# Side-chain substitutions in a minibinder against polyketide cyclase/dehydrase

The target is a polyketide cyclase/dehydrase.

Target sequence: MSVDAVTRLRLLAAGLHTTLYVEERLELPYDKVWAVASDLAGELPHLVPLLREFRVPSGDADRKRALAVGPLGCRSAFDVRLAPGWCLMQSRLVVGGMAAVPEGDGTRFAMLGAARPAALRPVQWAYGLGGRRGRAFIRKVALRAALRP

Starting binder sequence: SEEEEKEEKSLKFTGKIMKKAVKLYKKVMKIKANLSPADKEELEEIREKLEELEEKVKEQAAENLRDFVLMVAYAAILEFIDEVMEIVDEIEKQ

This is the structural model for those sequences.
């Protein structure tokens, strides 16, 4: 018996012991929501603070090595896996993820973030406090999805 | 390598500063829950410590930091400190 993508992300967040996990119902069609979330190069710079560019190699490989570029030329490489309703992005320092499934005429959408090194756990804890930053991310996805034609 | 040592130093700095900021946050929230007139001096001490942490983070961020995730971490620390200072400001208005 398979589990849907949002349930898989929730289980992954538990296995990573991260409190930076947020899940919400969006009153928007799944196709619009996922079109935003899955357009990593075009949309992540609008969704992720300080992200100036997210370079994704051309082609349709399931696994891609992407480059996040920020202010002053700072960079981080990410291993990206992208499938319908599922995205996982991993660097040496963090794990990021998104999942979406249709829920009636709307969408259930989730995100997670987790620090990999122990030294960043305090930042992870603060970033997850009250769910505020995760909800802000999801709100940006919803806003951009609502503006799509 | 020199790059690996610089990254490890940045990670340790980040963790230490954030732990201090979280400790101050917890003190502020305890005061907010049971505010007394005696807490005014402690709030000022907390504000001074938060300002010191903020300056240390700004100094570290001004160094040649090349990793995007670490840059995001520094920004997150500064945002967290600002939020705690806003809570202190709200308490002091009461």
């Amino acid at each position: 018996m398979s589990v849907d993508a949002v349930t898989r992300l929730r289980l992954l967040a538990a296995g990573l012991h991260t409190t930076l996990y947020v899940e919400e119902r969006l009153e928007l069609p799944y196709d619009k929501v996922w079109a935003v979330a899955s357009d990593l190069a075009g949309e992540l710079p609008h969704l992720v603070p300080l992200l100036r560019e997210f370079r994704v190699p051309s082609g349709d490989a399931d696994r891609k090595r992407a480059l996040a570029v920020g202010p002053l030329g700072c960079r981080s490489a990410f291993d990206v896996r992208l499938a319908p309703g599922w995205c996982l992005m991993q660097s040496r320092l963090v794990v990021g993820g998104m999942a979406a499934v249709p829920e009636g005429d709307g969408t259930r959408f989730a995100m997670l973030g987790a620090a990999r090194p122990a030294a960043l756990r305090p930042v992870q804890w603060a970033y997850g406090l009250g769910g505020r930053r995760g909800r802000a991310f999801i709100r940006k996805v919803a806003l951009r999805a609502a503006l799509r034609p | 390598s020199e790059e690996e040592e610089k990254e490890e130093k940045s990670l340790k700095f980040t963790g230490k500063i954030m732990k201090k900021a979280v400790k101050l946050y917890k003190k502020v929230m305890k005061i907010k829950a049971n505010l007394s007139p005696a807490d005014k001096e402690e709030l000022e001490e907390i504000r001074e410590k938060l300002e010191e942490l903020e300056e240390k983070v700004k100094e570290q961020a001004a160094e040649n930091l090349r990793d995007f995730v670490l840059m995001v971490a520094y920004a997150a620390i500064l945002e967290f400190i600002d939020e705690v200072m806003e809570i202190v400001d709200e308490i002091e208005k009461q």

Every structure here is a computed model, and every binding outcome is a prediction rather than a measurement.

## Trial 1: Positions 18 and 68

The binder receives M to W at position 18, in helix 1, and F to M at position 68, in helix 3. The result is a large predicted loss. Originally, binder M18 lies against target P122, V123 and A126, while binder F68 nestles among target L50, L51, A68, G70, C74 and R75. The variant cannot be placed reliably on the target, so there are no new contacts to interpret, and neither substitution can be blamed alone. The starting sequence remains the working design.

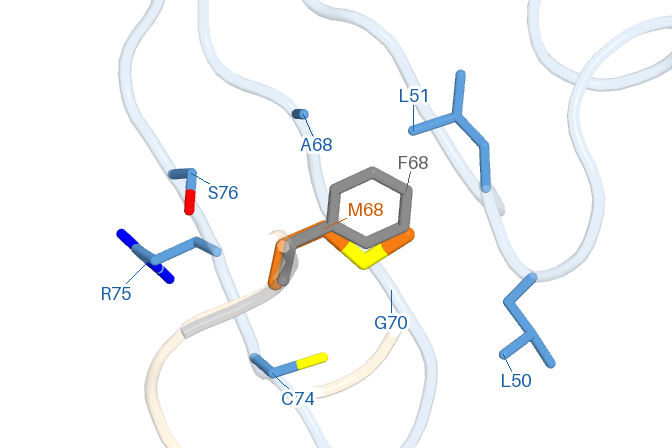
F to M at position 68 near target L50, L51, C74 and R75, with the old side chain gray, the new one orange and target residues blue. Each close-up shows one of several predicted models, with close polar atoms joined by dashes; the text goes by what most predictions agree on, which may be fewer bonds.

## Trial 2: Position 22

V to I at position 22, in helix 1, is expected to help. Valine touches target W125, and isoleucine keeps that contact while also reaching target P122. Both side chains are nonpolar and branched near the backbone, so the extra carbon probably covers more hydrophobic surface without demanding a different fit. I22 joins the working design.

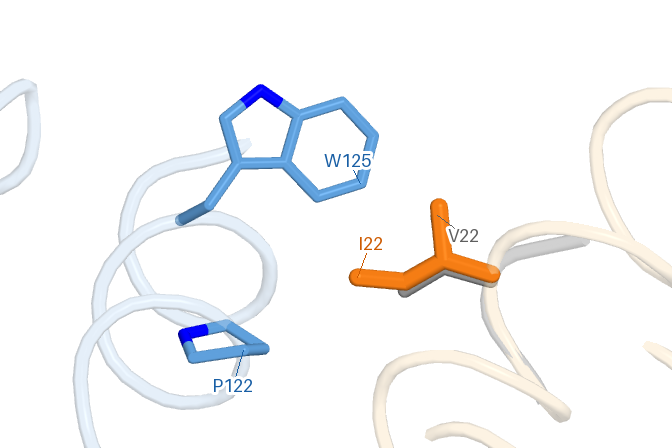
V to I at position 22, beside target P122 and W125.

## Trial 3: Position 68

With F to N at position 68, predicted affinity decreases sharply. Asparagine stays against target C74 and R75 and hydrogen bonds to the backbone of target L50, but gives up the ring's packing with L50, L51, A68 and G70. Hydrogen bonds from binder positions 67 to 69 to target S76 also disappear. A small polar group seems a poor replacement in this largely nonpolar pocket, and F68 stays.

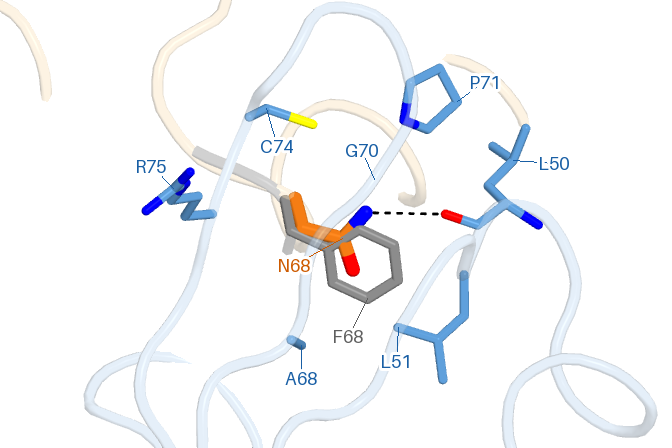
F to N at position 68, among target L50, L51, A68, G70, C74 and R75.

## Trial 4: Positions 18 and 76

This trial combines M to W at position 18 with A to S at position 76, in helix 3. The predicted effect is strongly negative. Tryptophan leaves target P122 and lies against V123, A126 and Y127. Serine exchanges alanine's contact with target Y127 for a hydrogen bond to target R133. Binder K19, Y25 and F80 lose contacts too, suggesting that the bulky ring displaces its neighbors. Both variants containing W18 fare badly, although neither isolates it. The pair is dropped.

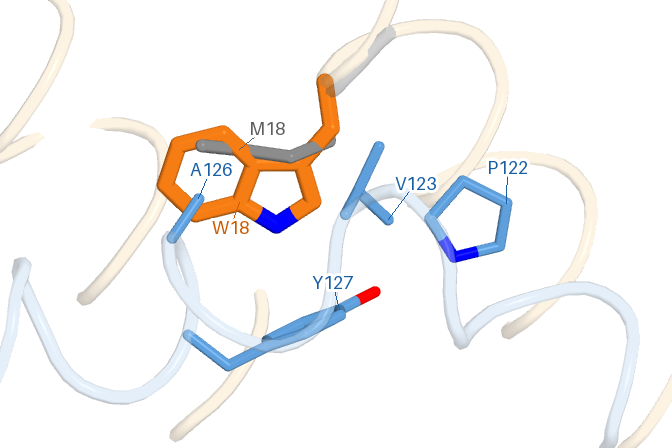
M to W at position 18, with target P122, V123, A126 and Y127.

## Trial 5: Position 65

L to I at position 65, in the loop before helix 3, leaves predicted affinity about the same. Leucine only grazes target L72 and C74, and isoleucine only grazes C74. With so little surface engaged, moving the side chain's branch point probably matters little. The working design keeps L65.

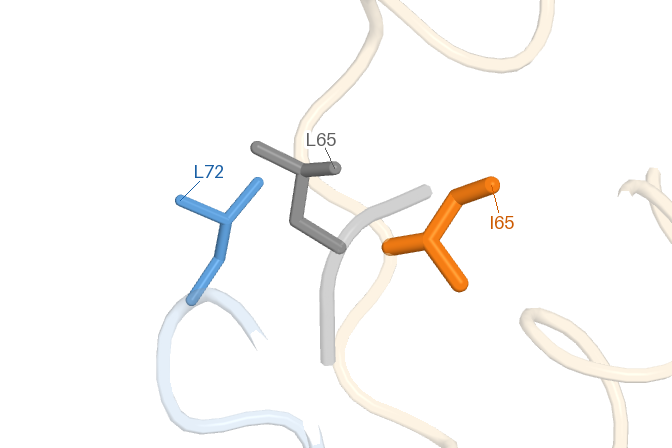
L to I at position 65, near target L72.

## Trial 6: Positions 76 and 77

In helix 3, A to V at position 76 and I to M at position 77 together give a predicted gain. Valine retains alanine's contact with target Y127 and adds V123, which position 77 touches both before and after. Elsewhere, binder D67 forms a salt bridge with target R92 and binder F80 reaches target W125, while binder T14 draws away from target L120. Fuller nonpolar packing along the target helix may explain the gain, but the credit cannot be divided. Both substitutions are carried forward.

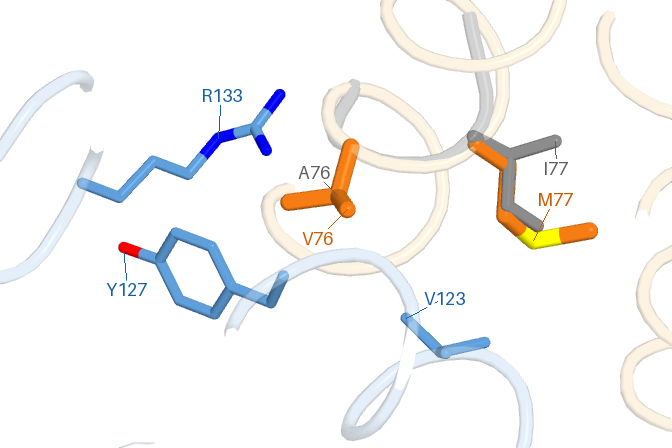
A to V at position 76 and I to M at position 77, with target V123, Y127 and R133.

## Trial 7: Positions 22 and 76

Pairing I to L at position 22 with V to E at position 76 is expected to hurt. Leucine preserves the contacts with target P122 and W125 and adds A126. Glutamate keeps target Y127 and makes a salt bridge with R133, but loses V123. Binder Y25 and F80 also part from target W125. Stripping water from a charged group may cost more than the salt bridge returns, though the leucine could contribute as well. Neither is kept.

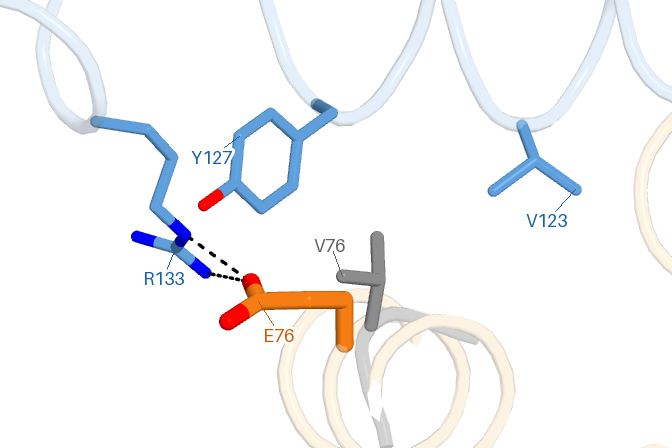
V to E at position 76, near target V123, Y127 and R133.

## Trial 8: Position 83

The predicted effect of E to D at position 83, in helix 3, is roughly neutral. The shorter acid still forms a salt bridge with target R132, perhaps because the long, flexible arginine can adjust to it. Nearby and distant contacts shift without an evident net effect. E83 remains in the working design.

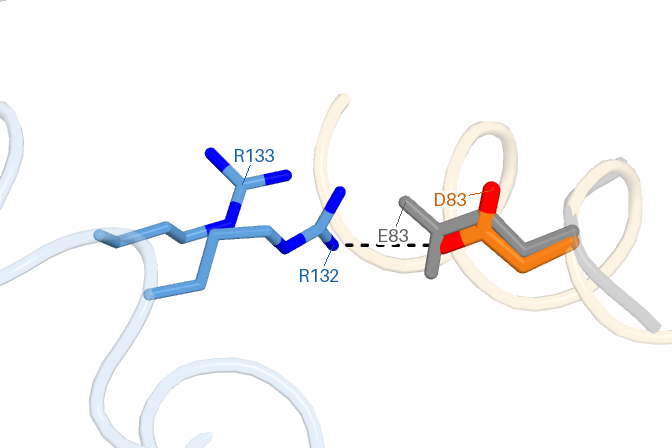
E to D at position 83, with target R132 and R133.

## Trial 9: Position 80

F to Y at position 80, in helix 3, brings a predicted loss. Either ring rests against target W125 and A126, so the direct contacts do not explain the difference. Binder Y25 does lose its contact with target W125, and the added hydroxyl may disturb packing there. F80 is retained.

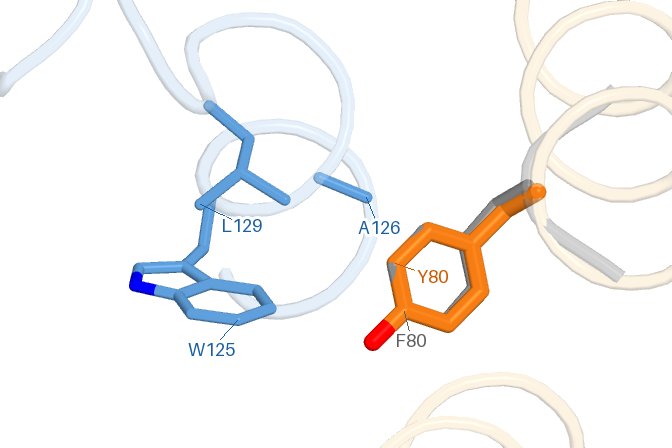
F to Y at position 80, beside target W125, A126 and L129.

## Trial 10: Positions 18 and 22

Helix 1 takes M to I at position 18 and I to V at position 22, and predicted affinity decreases. Isoleucine at 18 meets target P122 and V123 as methionine does, whereas valine at 22 keeps target W125 but no longer reaches P122. This reverses trial 2, making the shorter side chain at 22 a plausible cause, while the effect at 18 is unresolved. The working design is unchanged.

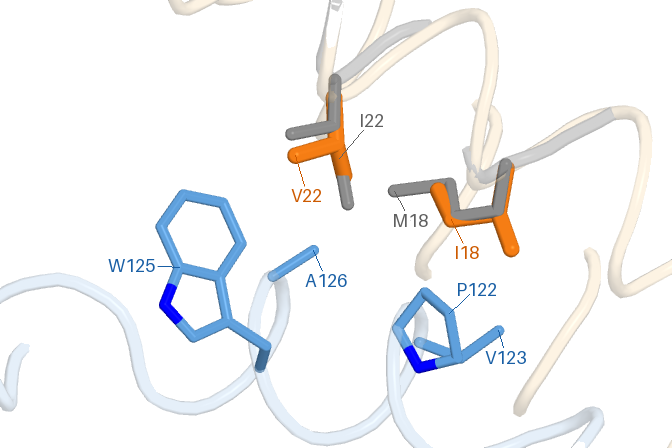
M to I at position 18 and I to V at position 22, with target P122, V123, W125 and A126.

## Trial 11: Positions 19 and 68

K to R at position 19, in helix 1, accompanies F to L at position 68. Little change in binding is expected. Arginine touches target P122 just as lysine does. Leucine loses target L50 and L51 but holds A68, G70, C74 and R75, along with the backbone hydrogen bonds, and binder M71 picks up target P71 and L72. Comparison with trial 3 suggests that nonpolar packing and intact hydrogen bonds matter more here than an aromatic ring. Neither substitution is adopted.

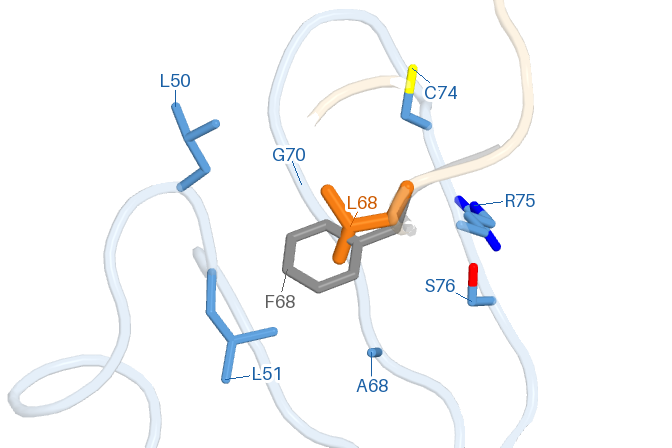
F to L at position 68, among target L50, L51, A68, G70, C74 and R75.

## Trial 12: Position 22

For I to G at position 22, the predicted effect is negative. Isoleucine spans target P122 and W125, whereas glycine hardly reaches W125. Lost hydrophobic contact is the likely reason, and glycine's flexibility may also destabilize the binder helix. I22 stays.

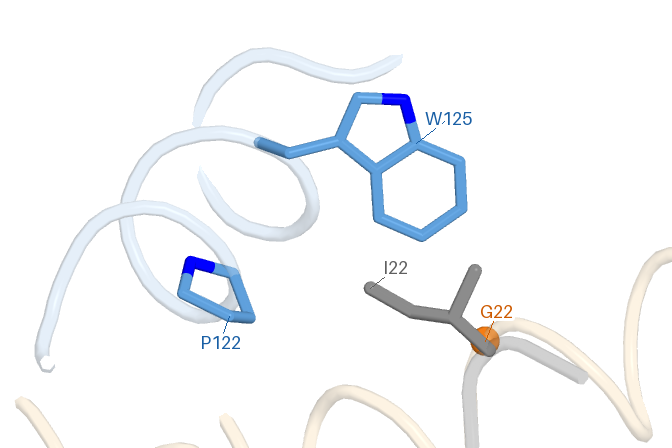
I to G at position 22, beside target P122 and W125.

## Trial 13: Positions 14 and 72

With T to I at position 14, in helix 1, and V to F at position 72, in helix 3, predicted affinity increases. Threonine only brushes target L120 and V123, while isoleucine settles against L120. Phenylalanine trades valine's contact with target L50 for P49 and Y127, bridging a target loop and helix. Each substitution plausibly buries more nonpolar surface, but neither is tested alone. Both enter the working design.

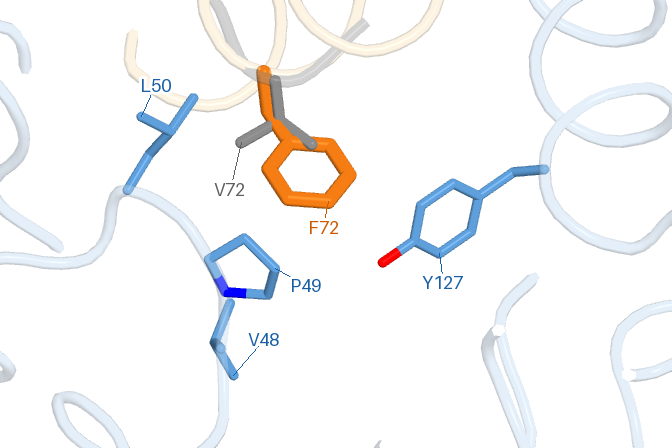
V to F at position 72, with target V48, P49, L50 and Y127.

## Trial 14: Positions 14 and 71

I to V at position 14 and M to Q at position 71, in helix 3, yield no appreciable predicted change. Valine still reaches target L120, and glutamine, like methionine, lies against target C74. These contacts appear to tolerate a smaller side chain at 14 and a more polar one at 71. The working design keeps I14 and M71.

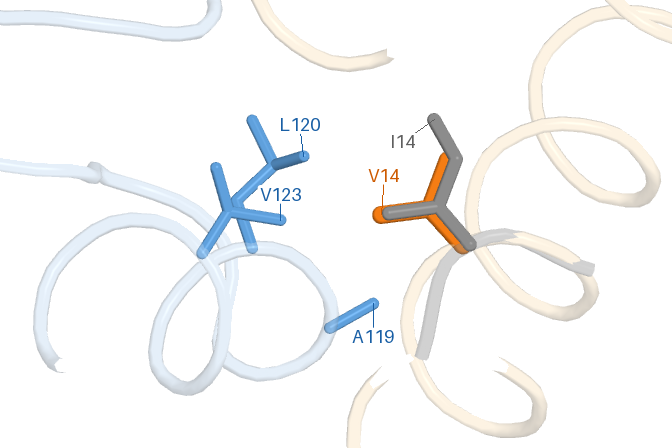
I to V at position 14, near target A119, L120 and V123.

## Trial 15: Positions 15 and 67

G to M at position 15, in helix 1, comes with D to E at position 67, in the loop. Predicted affinity holds about steady. Methionine makes contact with target A119, which glycine scarcely touches. Glutamate preserves the hydrogen bond to target S76 and adds contact with L93. However, binder K19 loses target P122 and binder F68 loses target A68, so the changes may offset one another. Neither is carried forward.

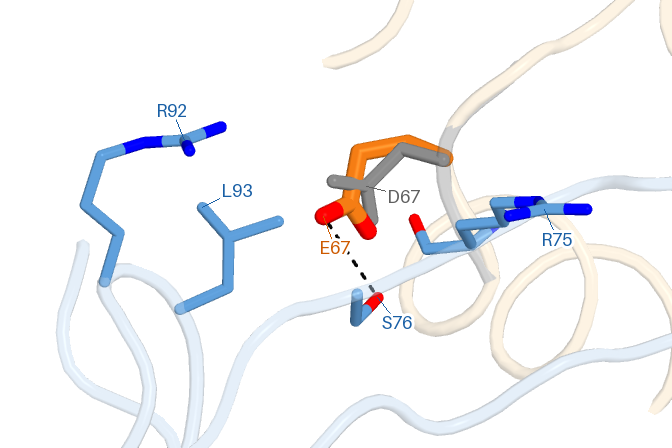
D to E at position 67, with target R75, S76, R92 and L93.

## Trial 16: Positions 76 and 79

In helix 3, V to A at position 76 plus E to G at position 79 is expected neither to help nor to hurt much. Alanine keeps target Y127 but loses V123, and glycine gives up the salt bridge to target R133. That bridge may contribute little, as is common for charge pairs exposed to water. The result also cautions against crediting valine alone for trial 6. V76 and E79 remain.

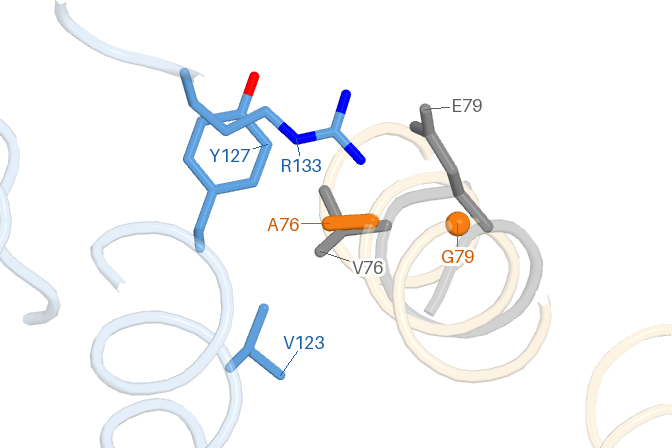
V to A at position 76 and E to G at position 79, near target V123, Y127 and R133.

## Trial 17: Positions 69 and 79

V to L at position 69 and E to W at position 79, both in helix 3, leave predicted affinity essentially level. Leucine keeps valine's contacts with target F78, L93 and V94 and adds packing against S76. Tryptophan replaces the salt bridge with packing against target L50, Y127 and R133. Meanwhile, binder E83 loses its bridge to target R133 and binder K19 leaves target P122, possibly canceling any benefit. The pair is set aside.

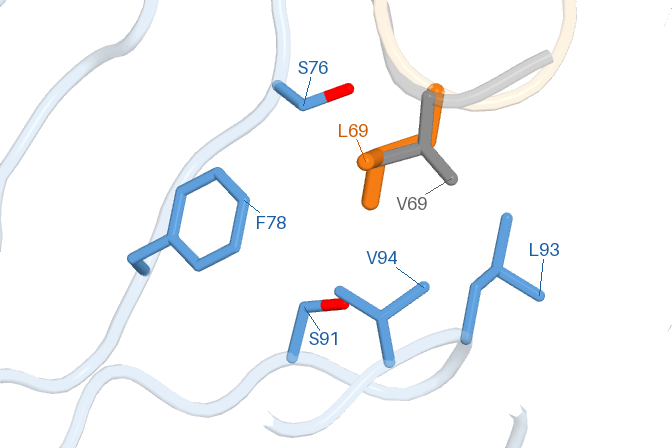
V to L at position 69, among target S76, F78, S91, L93 and V94.

## Trial 18: Positions 15 and 19

Helix 1 receives G to L at position 15 and K to Y at position 19, with a roughly neutral predicted effect. Leucine engages target A119 and P122, which glycine only skims, but tyrosine loses lysine's contact with P122 and finds no stable partner. Binder L11 gains target A119 as binder Y25 loses target L129. Contact seems mostly to be redistributed, and the working design stands.

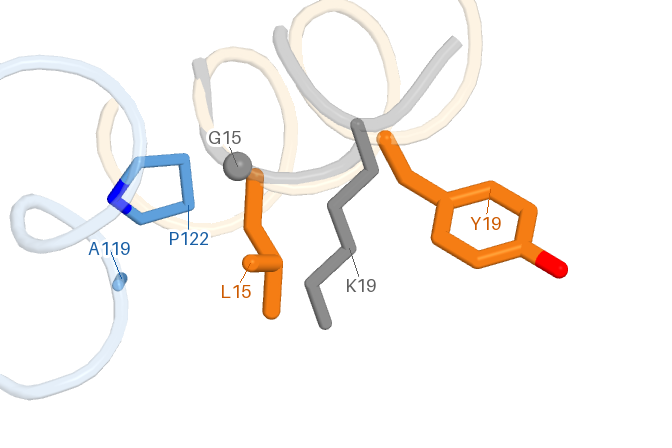
G to L at position 15 and K to Y at position 19, with target A119 and P122.

## The best design and what the predictions favor

The best design is the one from trial 13, with a large predicted gain over the start. It carries T to I at position 14, V to I at position 22, V to F at position 72, A to V at position 76 and I to M at position 77, and its interface is modeled with confidence.

Final binder sequence: SEEEEKEEKSLKFIGKIMKKAIKLYKKVMKIKANLSPADKEELEEIREKLEELEEKVKEQAAENLRDFVLMFAYAVMLEFIDEVMEIVDEIEKQ

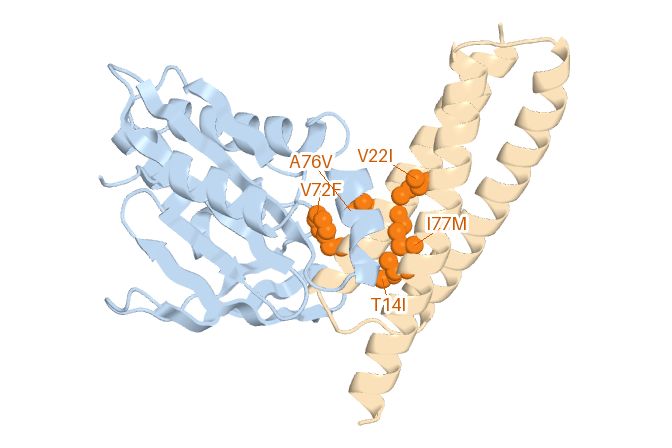
The whole final complex, with the target pale blue, the binder pale orange and side chains that differ from the start as orange spheres.

The predictions favor a binder that covers the target's L120 to Y127 stretch with well-fitted nonpolar side chains. On binder helix 1, this means isoleucine or valine at 14, methionine at 18 and isoleucine at 22, the only gain traced to a single substitution. On helix 3, it means phenylalanine at 72 and 80, with the V76 and M77 pair also favored.

A second anchor runs from binder R66 to V69, where hydrogen bonds hold the target strand at R75 and S76. Here the models favor phenylalanine or leucine at 68 and valine or leucine at 69. Either acid at binder position 83 pairs with target R132, while binder positions 15, 19, 65, 71 and 79 appear tolerant of the substitutions tried.

The predictions argue against asparagine at 68, glycine at 22 and tyrosine at 80. On evidence from paired substitutions only, they also disfavor tryptophan at 18, methionine at 68 and polar or charged residues at 76. Across these variants, a new hydrogen bond or salt bridge is not expected to make up for lost nonpolar packing.